An exposed β-strand poses a double chemical problem for a binder: its backbone needs hydrogen-bond partners, while the hydrophobic side chains flanking it need cover. In this AMP-binding protein from Bacillus, such a strand lay beside a helix bearing both aliphatic and acidic groups.

Target sequence: AFKDNRVTFLKLTPSHLKMLETYADGVDVPNLETLIVGGEEFTTDTARKTQKLLGDSVKIHNEYGPTETTVGCCDYIYSSEKDKGLSVGIGRPIANMQLYILNEMELCGIGIPGELCIAGDGVAKGYLNQPELTAQKFIDNPYGEGKLYRSGDLARWLPNGEIEYLGRIDEQVKIRGYRIELSEIESVLRNQPGISDVAVVALEVGGDKSICAYLIPANQ

Starting minibinder, 93 residues: DNVYVVRLEFFPDDDDDDPDDGDKIVVEIFILGSKDDDKLDPIVKQVVDALEKYFKKKYGDDDFDVNDEDDEPKFVEMDKDERLELFDKIKNR

In silico complex, binder last:
Amino acid sequence: AFKDNRVTFLKLTPSHLKMLETYADGVDVPNLETLIVGGEEFTTDTARKTQKLLGDSVKIHNEYGPTETTVGCCDYIYSSEKDKGLSVGIGRPIANMQLYILNEMELCGIGIPGELCIAGDGVAKGYLNQPELTAQKFIDNPYGEGKLYRSGDLARWLPNGEIEYLGRIDEQVKIRGYRIELSEIESVLRNQPGISDVAVVALEVGGDKSICAYLIPANQ
Amino acid sequence: DNVYVVRLEFFPDDDDDDPDDGDKIVVEIFILGSKDDDKLDPIVKQVVDALEKYFKKKYGDDDFDVNDEDDEPKFVEMDKDERLELFDKIKNR
Repeated sequence: AFKDNRVTFLKLTPSHLKMLETYADGVDVPNLETLIVGGEEFTTDTARKTQKLLGDSVKIHNEYGPTETTVGCCDYIYSSEKDKGLSVGIGRPIANMQLYILNEMELCGIGIPGELCIAGDGVAKGYLNQPELTAQKFIDNPYGEGKLYRSGDLARWLPNGEIEYLGRIDEQVKIRGYRIELSEIESVLRNQPGISDVAVVALEVGGDKSICAYLIPANQ
Repeated sequence: DNVYVVRLEFFPDDDDDDPDDGDKIVVEIFILGSKDDDKLDPIVKQVVDALEKYFKKKYGDDDFDVNDEDDEPKFVEMDKDERLELFDKIKNR
């Protein structure tokens, strides 16, 4: 059980919050004003239960940011009225951080999925004693100064300037219990007559996972 | 000059027509092309047939149906710069 009448600010992961739900009777932080949640995907179910546990006066922030950026790079205040999907929104970039949504190092337009890449003052120099991995994940920023961290997260810009998190860029995904091999789908489509190029990704929108295939016909 | 979107629903379980969100696999297909391009209809048909065959073979014939009524290509109007940027990026993969 956790009791502290002087705590006004707390930072936890969603996994920590799920543990607290198990011991709800032992949680007593009556002066808590702000909860920062980060480190993992933050589901709306967990957020709803946490808000109920802590009370309506507590502001719950979803702080997106990989460890490699040393601080959160996006901030969003949970709202049961706005957050209707499976995950709490990740919001907008914070000051001194720049976010890019890239496909093969090119900027994606509004609504177009790509890899979420992060630049700015908080981006780490790299991984200790891992130069090959560091070179893969921390590249020169083609759109600004310094390093650009490749998060491996798939995302897209929304028209309102917020970012929608769409999941991880993995070749194999699970949809409805089926293990889907994205590279196999790409191969099938690339082998069709009249197709010159293919890219296949998986997206999660509104609780539904879908597969997006981008095709360039031959002679285009 | 356009992006054509085809949305396919694959039902890996049984009979359904079932509108249950949990039972379908959605594939959205984005094809670079122009409205006057006569080659798009055959390409769409080839792609749909190939995906149906792939899913049926990999996960079992009896468990997959494609909802053809929802397969009609949709013309998606995008900003010209966004269209060119999107498909240039894919072409350079």

The binder's second strand paired with the target's I211, A213 and L215. Its first helix lay along the target's helix and loop from E184 to I195, and its second helix reached the target's Y214. All structures and outcomes described here were predicted, not measured. Each variant was compared with the template, the best design up to that point, and mutated positions always refer to the binder.

## Variant 1: positions 29 and 30

With I to L at position 29 and F to K at position 30, both in the pairing strand, computed binding went up. Lysine kept the phenylalanine's backbone bonds and its contact with the target's C212 and Y214, plausibly through its methylene chain. Leucine lost the isoleucine's contact with the target's L215 and only grazed A213. The contacts did not explain the gain, but this variant became the template.

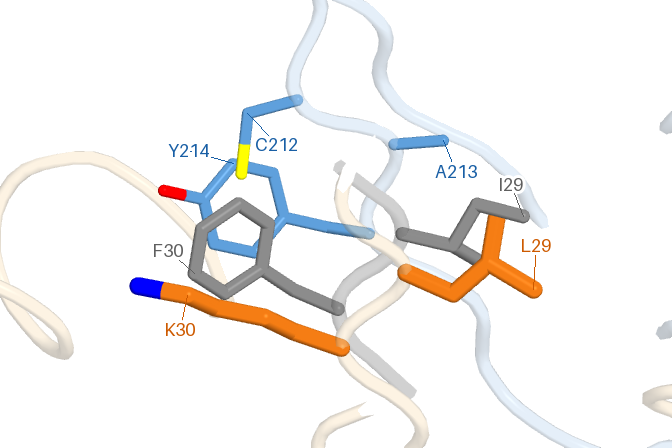
I to L at position 29 and F to K at position 30 beside the target's C212, A213 and Y214, with old side chains gray, new ones orange and target residues blue. In every panel, a dashed line is a polar contact in that particular model; the text counts only contacts that most of the models share.

## Variant 2: positions 47 and 54

In the first helix, V to L at position 47 and Y to W at position 54 were predicted to be tolerated, without gain. Leucine reached beyond the target's L189 to Q192, I195 and L215, while tryptophan reproduced the tyrosine's contacts. The binder's I43 lost the target's I195 and P217, perhaps offsetting the added coverage. The template stood.

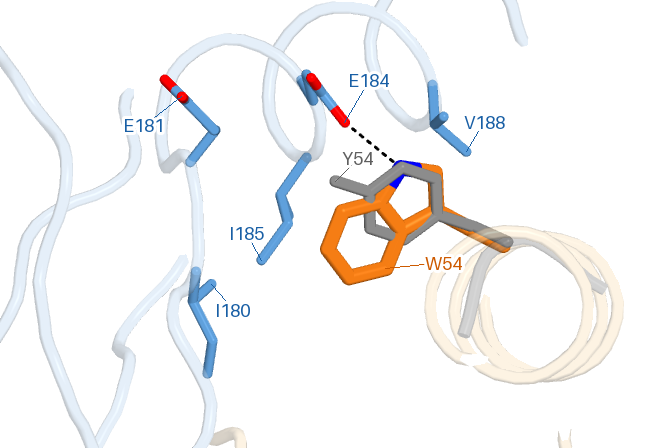
Y to W at position 54, with the target's E184, I185 and V188.

## Variant 3: positions 26, 30 and 50

The combination of V to Y at position 26, K to M at position 30 and A to T at position 50 scored below the template. Strand pairing survived, but tyrosine lost the valine's contact with the target's S210. Methionine touched the same residues as lysine. In the first helix, threonine added contacts with the target's V188 and L189 and a hydrogen bond to Q192, without rescuing the variant.

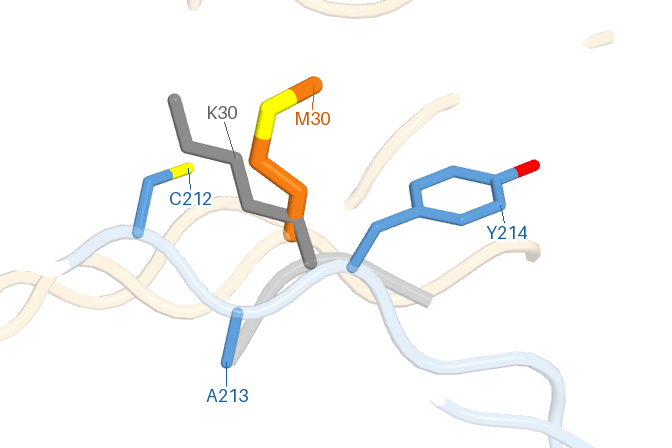
K to M at position 30, with the target's C212, A213 and Y214.

## Variant 4: positions 47, 89 and 90

Mutating V to I at position 47, K to W at position 89 and I to N at position 90 left computed binding about level. Isoleucine met the target's L189 as valine had. In the second helix, tryptophan gave up a salt bridge to the target's E186, suggesting that this ion pair was dispensable. Position 90 had no stable contact before or after.

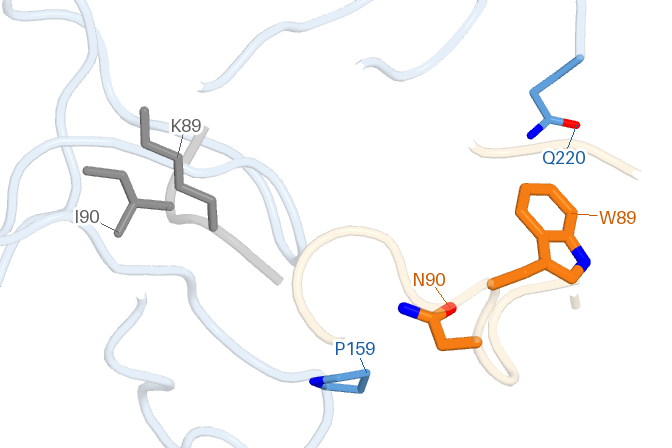
K to W at position 89 and I to N at position 90, with the target's P159 and Q220.

## Variant 5: positions 82 and 85

E to Q at position 82 and E to N at position 85 made no appreciable difference to the modelled interaction. These second-helix positions at most brushed the target, whether acid or amide, which probably explained why their charge mattered little.

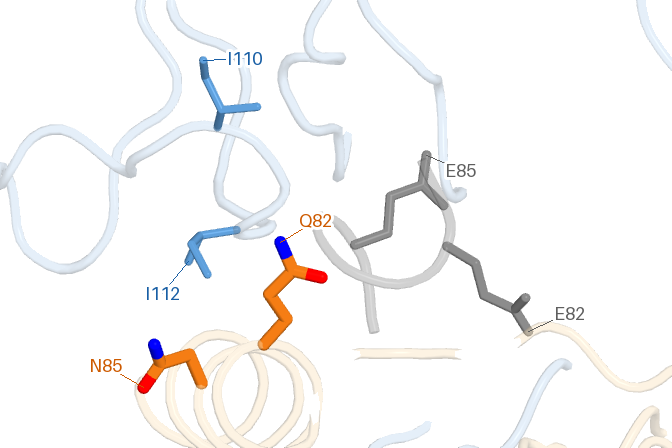
E to Q at position 82 and E to N at position 85, with the target's I110 and I112.

## Variant 6: positions 28, 39 and 83

After E to T at position 28, K to R at position 39 and R to F at position 83, the modelled interaction got stronger. Threonine preserved the strand's backbone bonds. In the first helix, where lysine had skimmed the target's N219, arginine lay against P217 and hydrogen-bonded to the backbone of A218. In the second, phenylalanine replaced an unengaged arginine and met the target's Y214, a suitable partner for a nonpolar ring. Either new contact could have helped, though the binder also shifted. All three mutations entered the template.

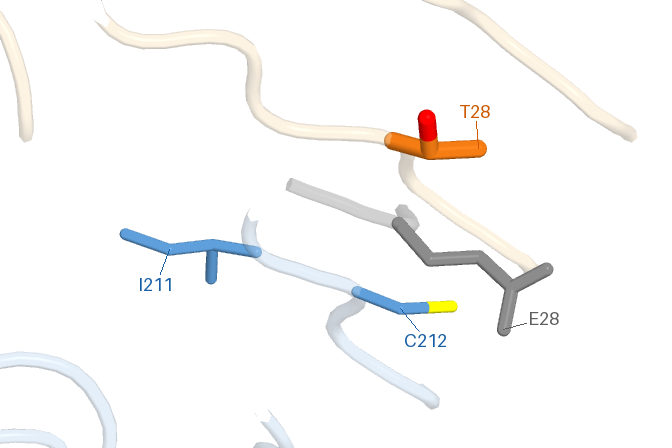
E to T at position 28, with the target's I211 and C212.

## Variant 7: positions 54 and 90

Y to W at position 54 with I to V at position 90 scored level with the new template. Indole, like phenol, offers a hydrogen-bond donor on an aromatic face, and it kept the bond to the target's E184 while covering I185 and V188. Position 90 by now rested on the target's A199, V201 and Y214; valine held these and added V200.

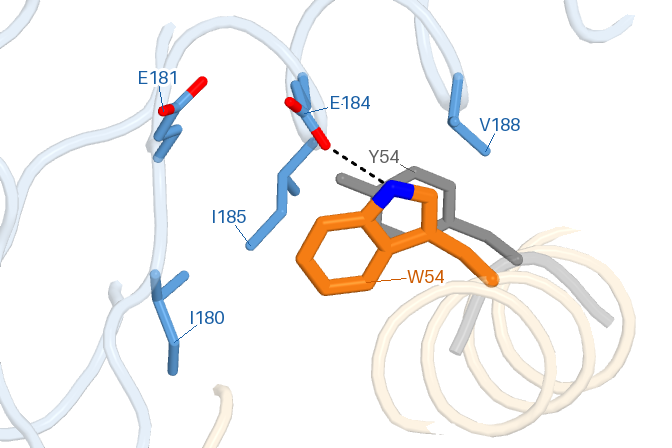
Y to W at position 54, with the target's I180, E184, I185 and V188.

## Variant 8: positions 40 and 90

L to F at position 40 and I to V at position 90 were predicted to be neutral. The first-helix leucine had only grazed the target's P217, and phenylalanine found no lasting partner. Valine again served in place of isoleucine, consistent with their shared β-branched shape.

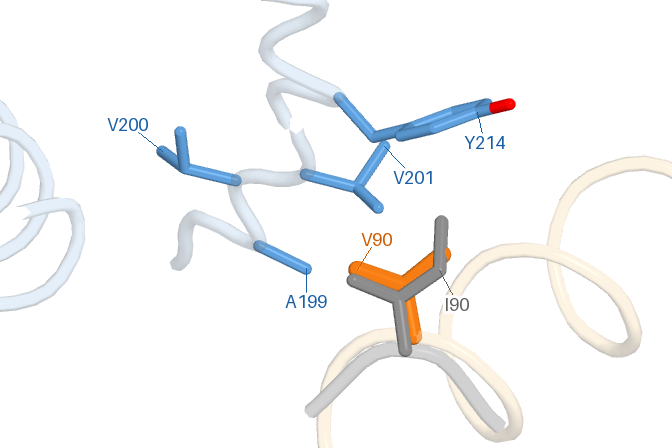
I to V at position 90, with the target's A199, V200, V201 and Y214.

## Variant 9: positions 29 and 90

With L to Y at position 29 and I to M at position 90, computed binding went down. Tyrosine met the target's A213 instead of L215, which leucine reached in this template. Methionine retained the target's V201 but lost A199 and Y214. Both longer side chains seemed to fit less well, although neither was tested alone.

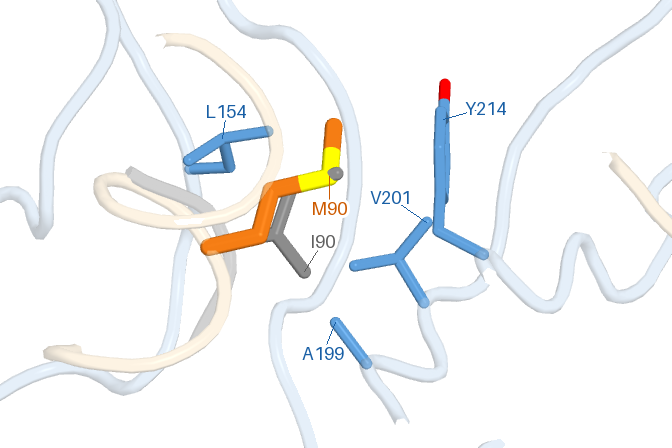
I to M at position 90, with the target's A199, V201 and Y214.

## Variant 10: positions 54 and 82

Pairing Y to W at position 54 with E to D at position 82 left the modelled interaction essentially unchanged. Tryptophan again hydrogen-bonded to the target's E184, and neither acid at position 82 engaged the target.

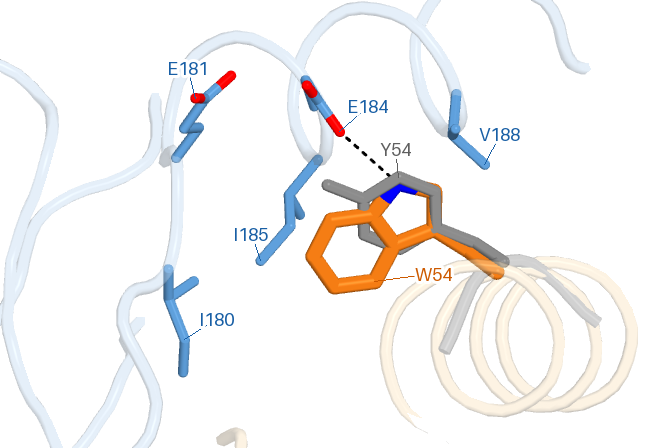
Y to W at position 54, with the target's E181, E184, I185 and V188.

## Variant 11: positions 46 and 86

Q to F at position 46 and L to E at position 86 scored about the same as the template. Phenylalanine stayed against the target's loop at P193 but could not replace the glutamine's hydrogen bond to the G194 backbone. Glutamate kept the leucine's contact with the target's Y214 and added a hydrogen bond to it, possibly in compensation.

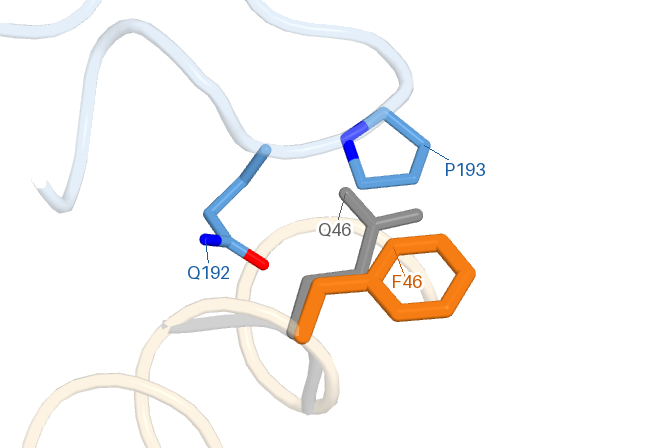
Q to F at position 46, with the target's Q192 and P193.

## Variant 12: positions 23, 54 and 59

Together, D to N at position 23, Y to W at position 54 and Y to L at position 59 were expected to hurt. Loop position 23 remained peripheral. Leucine still touched the target's Y178 but, lacking a hydroxyl, lost the bond to the R179 backbone. This time tryptophan also lost the bond to the target's E184. Its earlier tolerance pointed toward position 59 or the combination as the cause.

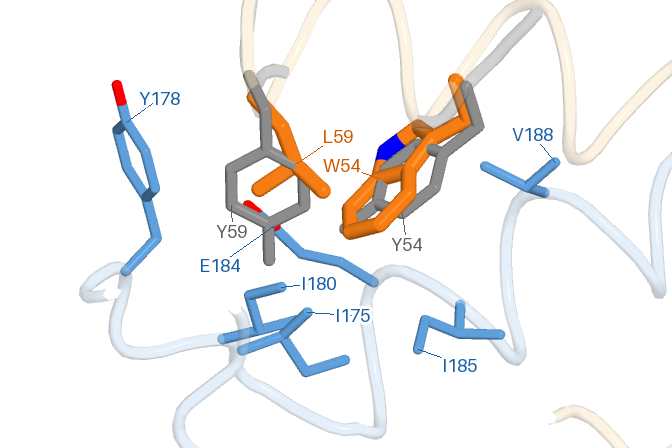
Y to W at position 54 and Y to L at position 59, with the target's Y178, I180 and E184.

## Variant 13: positions 31, 39 and 58

On mutation of I to W at position 31, R to Y at position 39 and K to R at position 58, the modelled interaction got weaker. The binder shifted, and positions 31 and 39 both lost the target's P217, with tyrosine also forfeiting the bond to A218. Arginine preserved the salt bridge to the target's E184, making the losses around the proline the likelier explanation.

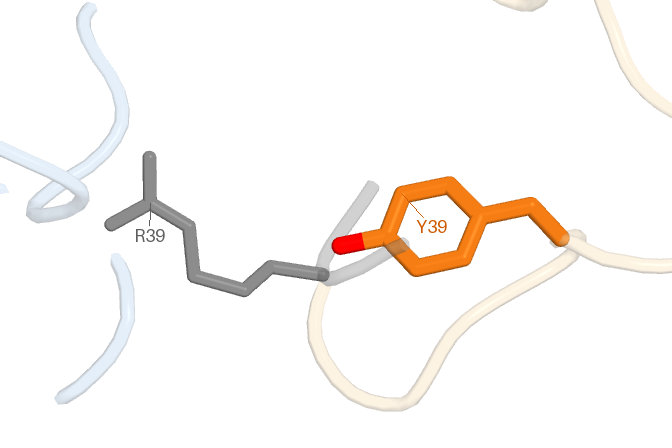
R to Y at position 39, with no target residue near enough to be drawn.

## Variant 14: positions 22, 46 and 87

G to D at position 22, Q to N at position 46 and F to V at position 87 sent computed binding down sharply. The second-helix phenylalanine had spanned the target's D197, V198, A199, Y214 and I216, whereas the small valine scarcely reached A199. The shorter amide at position 46 lost the bond to the target's G194, and loop position 22 lost a faint contact with R176. The binder shifted and its strand pairing changed: its V26 left the target's I211, and its V6 paired with A213. Loss of the ring was a plausible cause, but was not isolated.

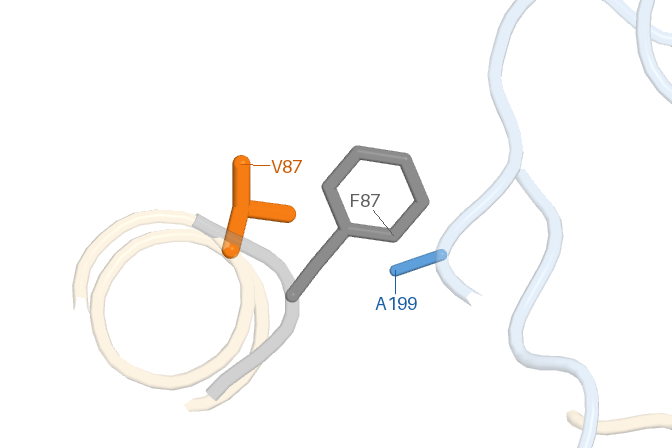
F to V at position 87, with the target's A199.

## Variant 15: positions 23, 31 and 55

D to E at position 23, I to L at position 31 and F to M at position 55 were predicted to be tolerated. Position 23 stayed marginal, leucine kept the target's L215 but not P217, and methionine lost the target's I185. New contacts from the binder's V47 to the target's Q192 and I195 may have balanced these losses.

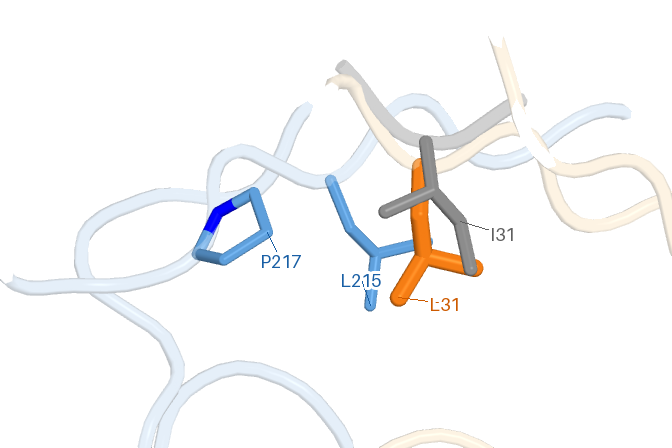
I to L at position 31, with the target's L215 and P217.

## Variant 16: positions 28 and 50

With T to V at position 28 and A to S at position 50, computed binding held steady. Position 28 bonded to the target's I211 and A213 through its backbone, so its hydroxyl was apparently unnecessary. Serine sat against the target's Q192 as alanine had.

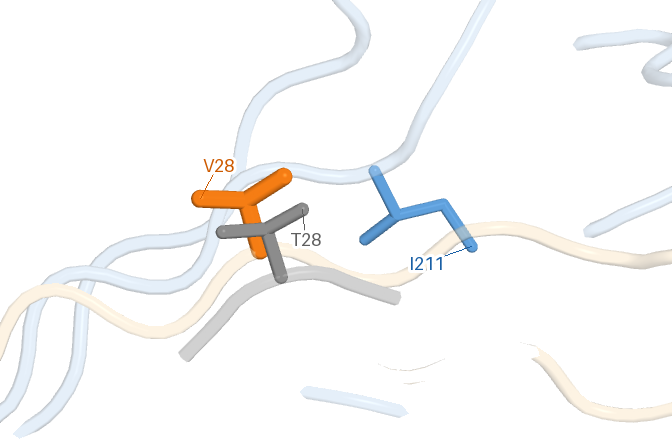
T to V at position 28, with the target's I211.

## Variant 17: positions 32, 58 and 87

L to Q at position 32, K to H at position 58 and F to W at position 87 were predicted to be damaging as a set. Glutamine kept the backbone bond to the target's L215, and tryptophan retained all the phenylalanine's partners while adding L215. Histidine, shorter than lysine and mostly neutral, lost the salt bridge to the target's E184. That was the clearest loss, though the bulkier ring could also have contributed.

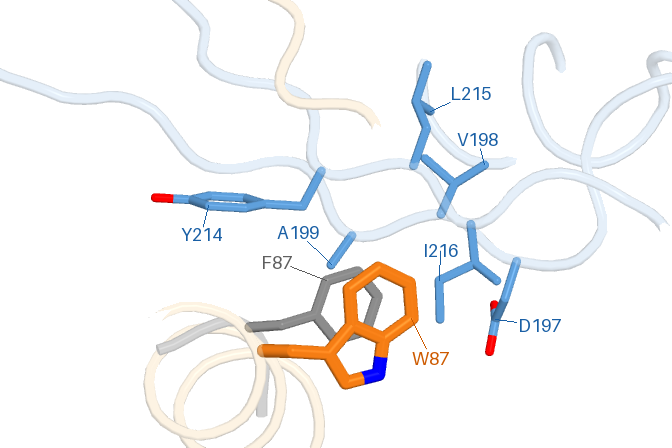
F to W at position 87, with the target's D197, A199, Y214 and I216.

## Variant 18: positions 24, 25 and 30

The variant with K to Q at position 24, I to Y at position 25 and K to I at position 30 scored below the template. Position 24 stayed at the fringe. Tyrosine left the target's Y178 and I180, which isoleucine had covered, while position 30 kept the target's Y214 but lost C212. The binder's V27 also lost the target's I211, suggesting a poorer side-chain fit along the strand.

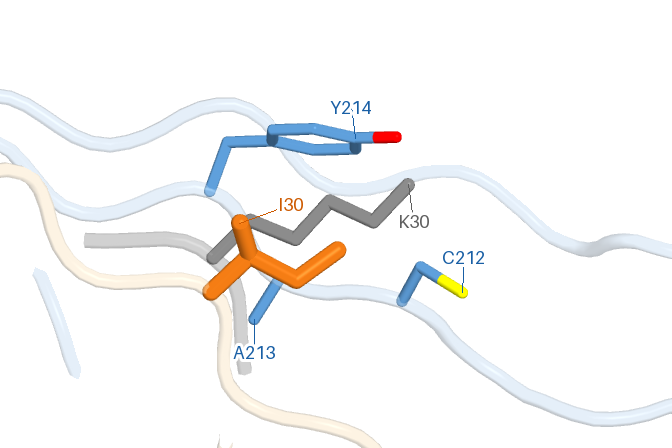
K to I at position 30, with the target's C212, A213 and Y214.

## The resulting design

Variant 6 remained the best design, with a confidently predicted interface and computed binding above that of the start. It carried T28, L29, K30, R39 and F83.

Final sequence: DNVYVVRLEFFPDDDDDDPDDGDKIVVTLKILGSKDDDRLDPIVKQVVDALEKYFKKKYGDDDFDVNDEDDEPKFVEMDKDEFLELFDKIKNR

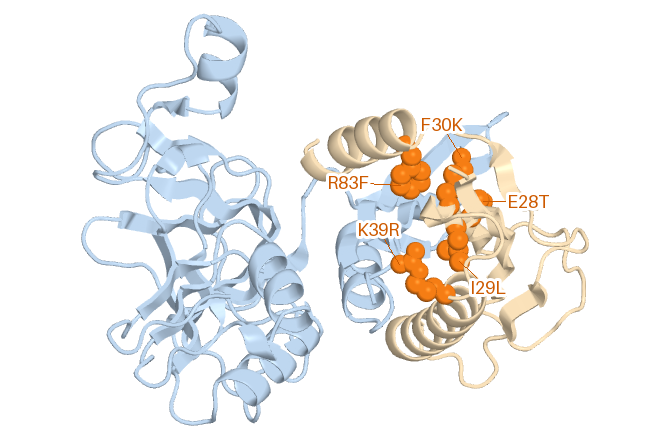
The final complex, with the target pale blue, the binder pale orange and side chains that differ from the start as orange spheres.

## What the site asked of a binder

The predictions favored a strand whose backbone at positions 26, 28, 30 and 32 paired with the target's I211, A213 and L215. They preferred aliphatic side chains at binder positions 25, 26, 29 and 31, and lysine at 30. Every variant that put an aromatic ring at one of those aliphatic positions scored lower, although always alongside other mutations.

In the first helix, they favored arginine at 39 for the target's P217 and A218, an aromatic donor at 54 and a cation at 58 for its E184, and tyrosine at 59 for its R179 backbone. In the second, they favored phenylalanines at 83 and 87 and isoleucine or valine at 90, gathered around the target's Y214.

Binder positions 28, 47 and 82 accepted conservative changes. The changes to avoid, as inferred from combined mutations, were crowding the strand with rings, shrinking position 87, and removing the charge at 58 or the hydrogen-bonding group at 59.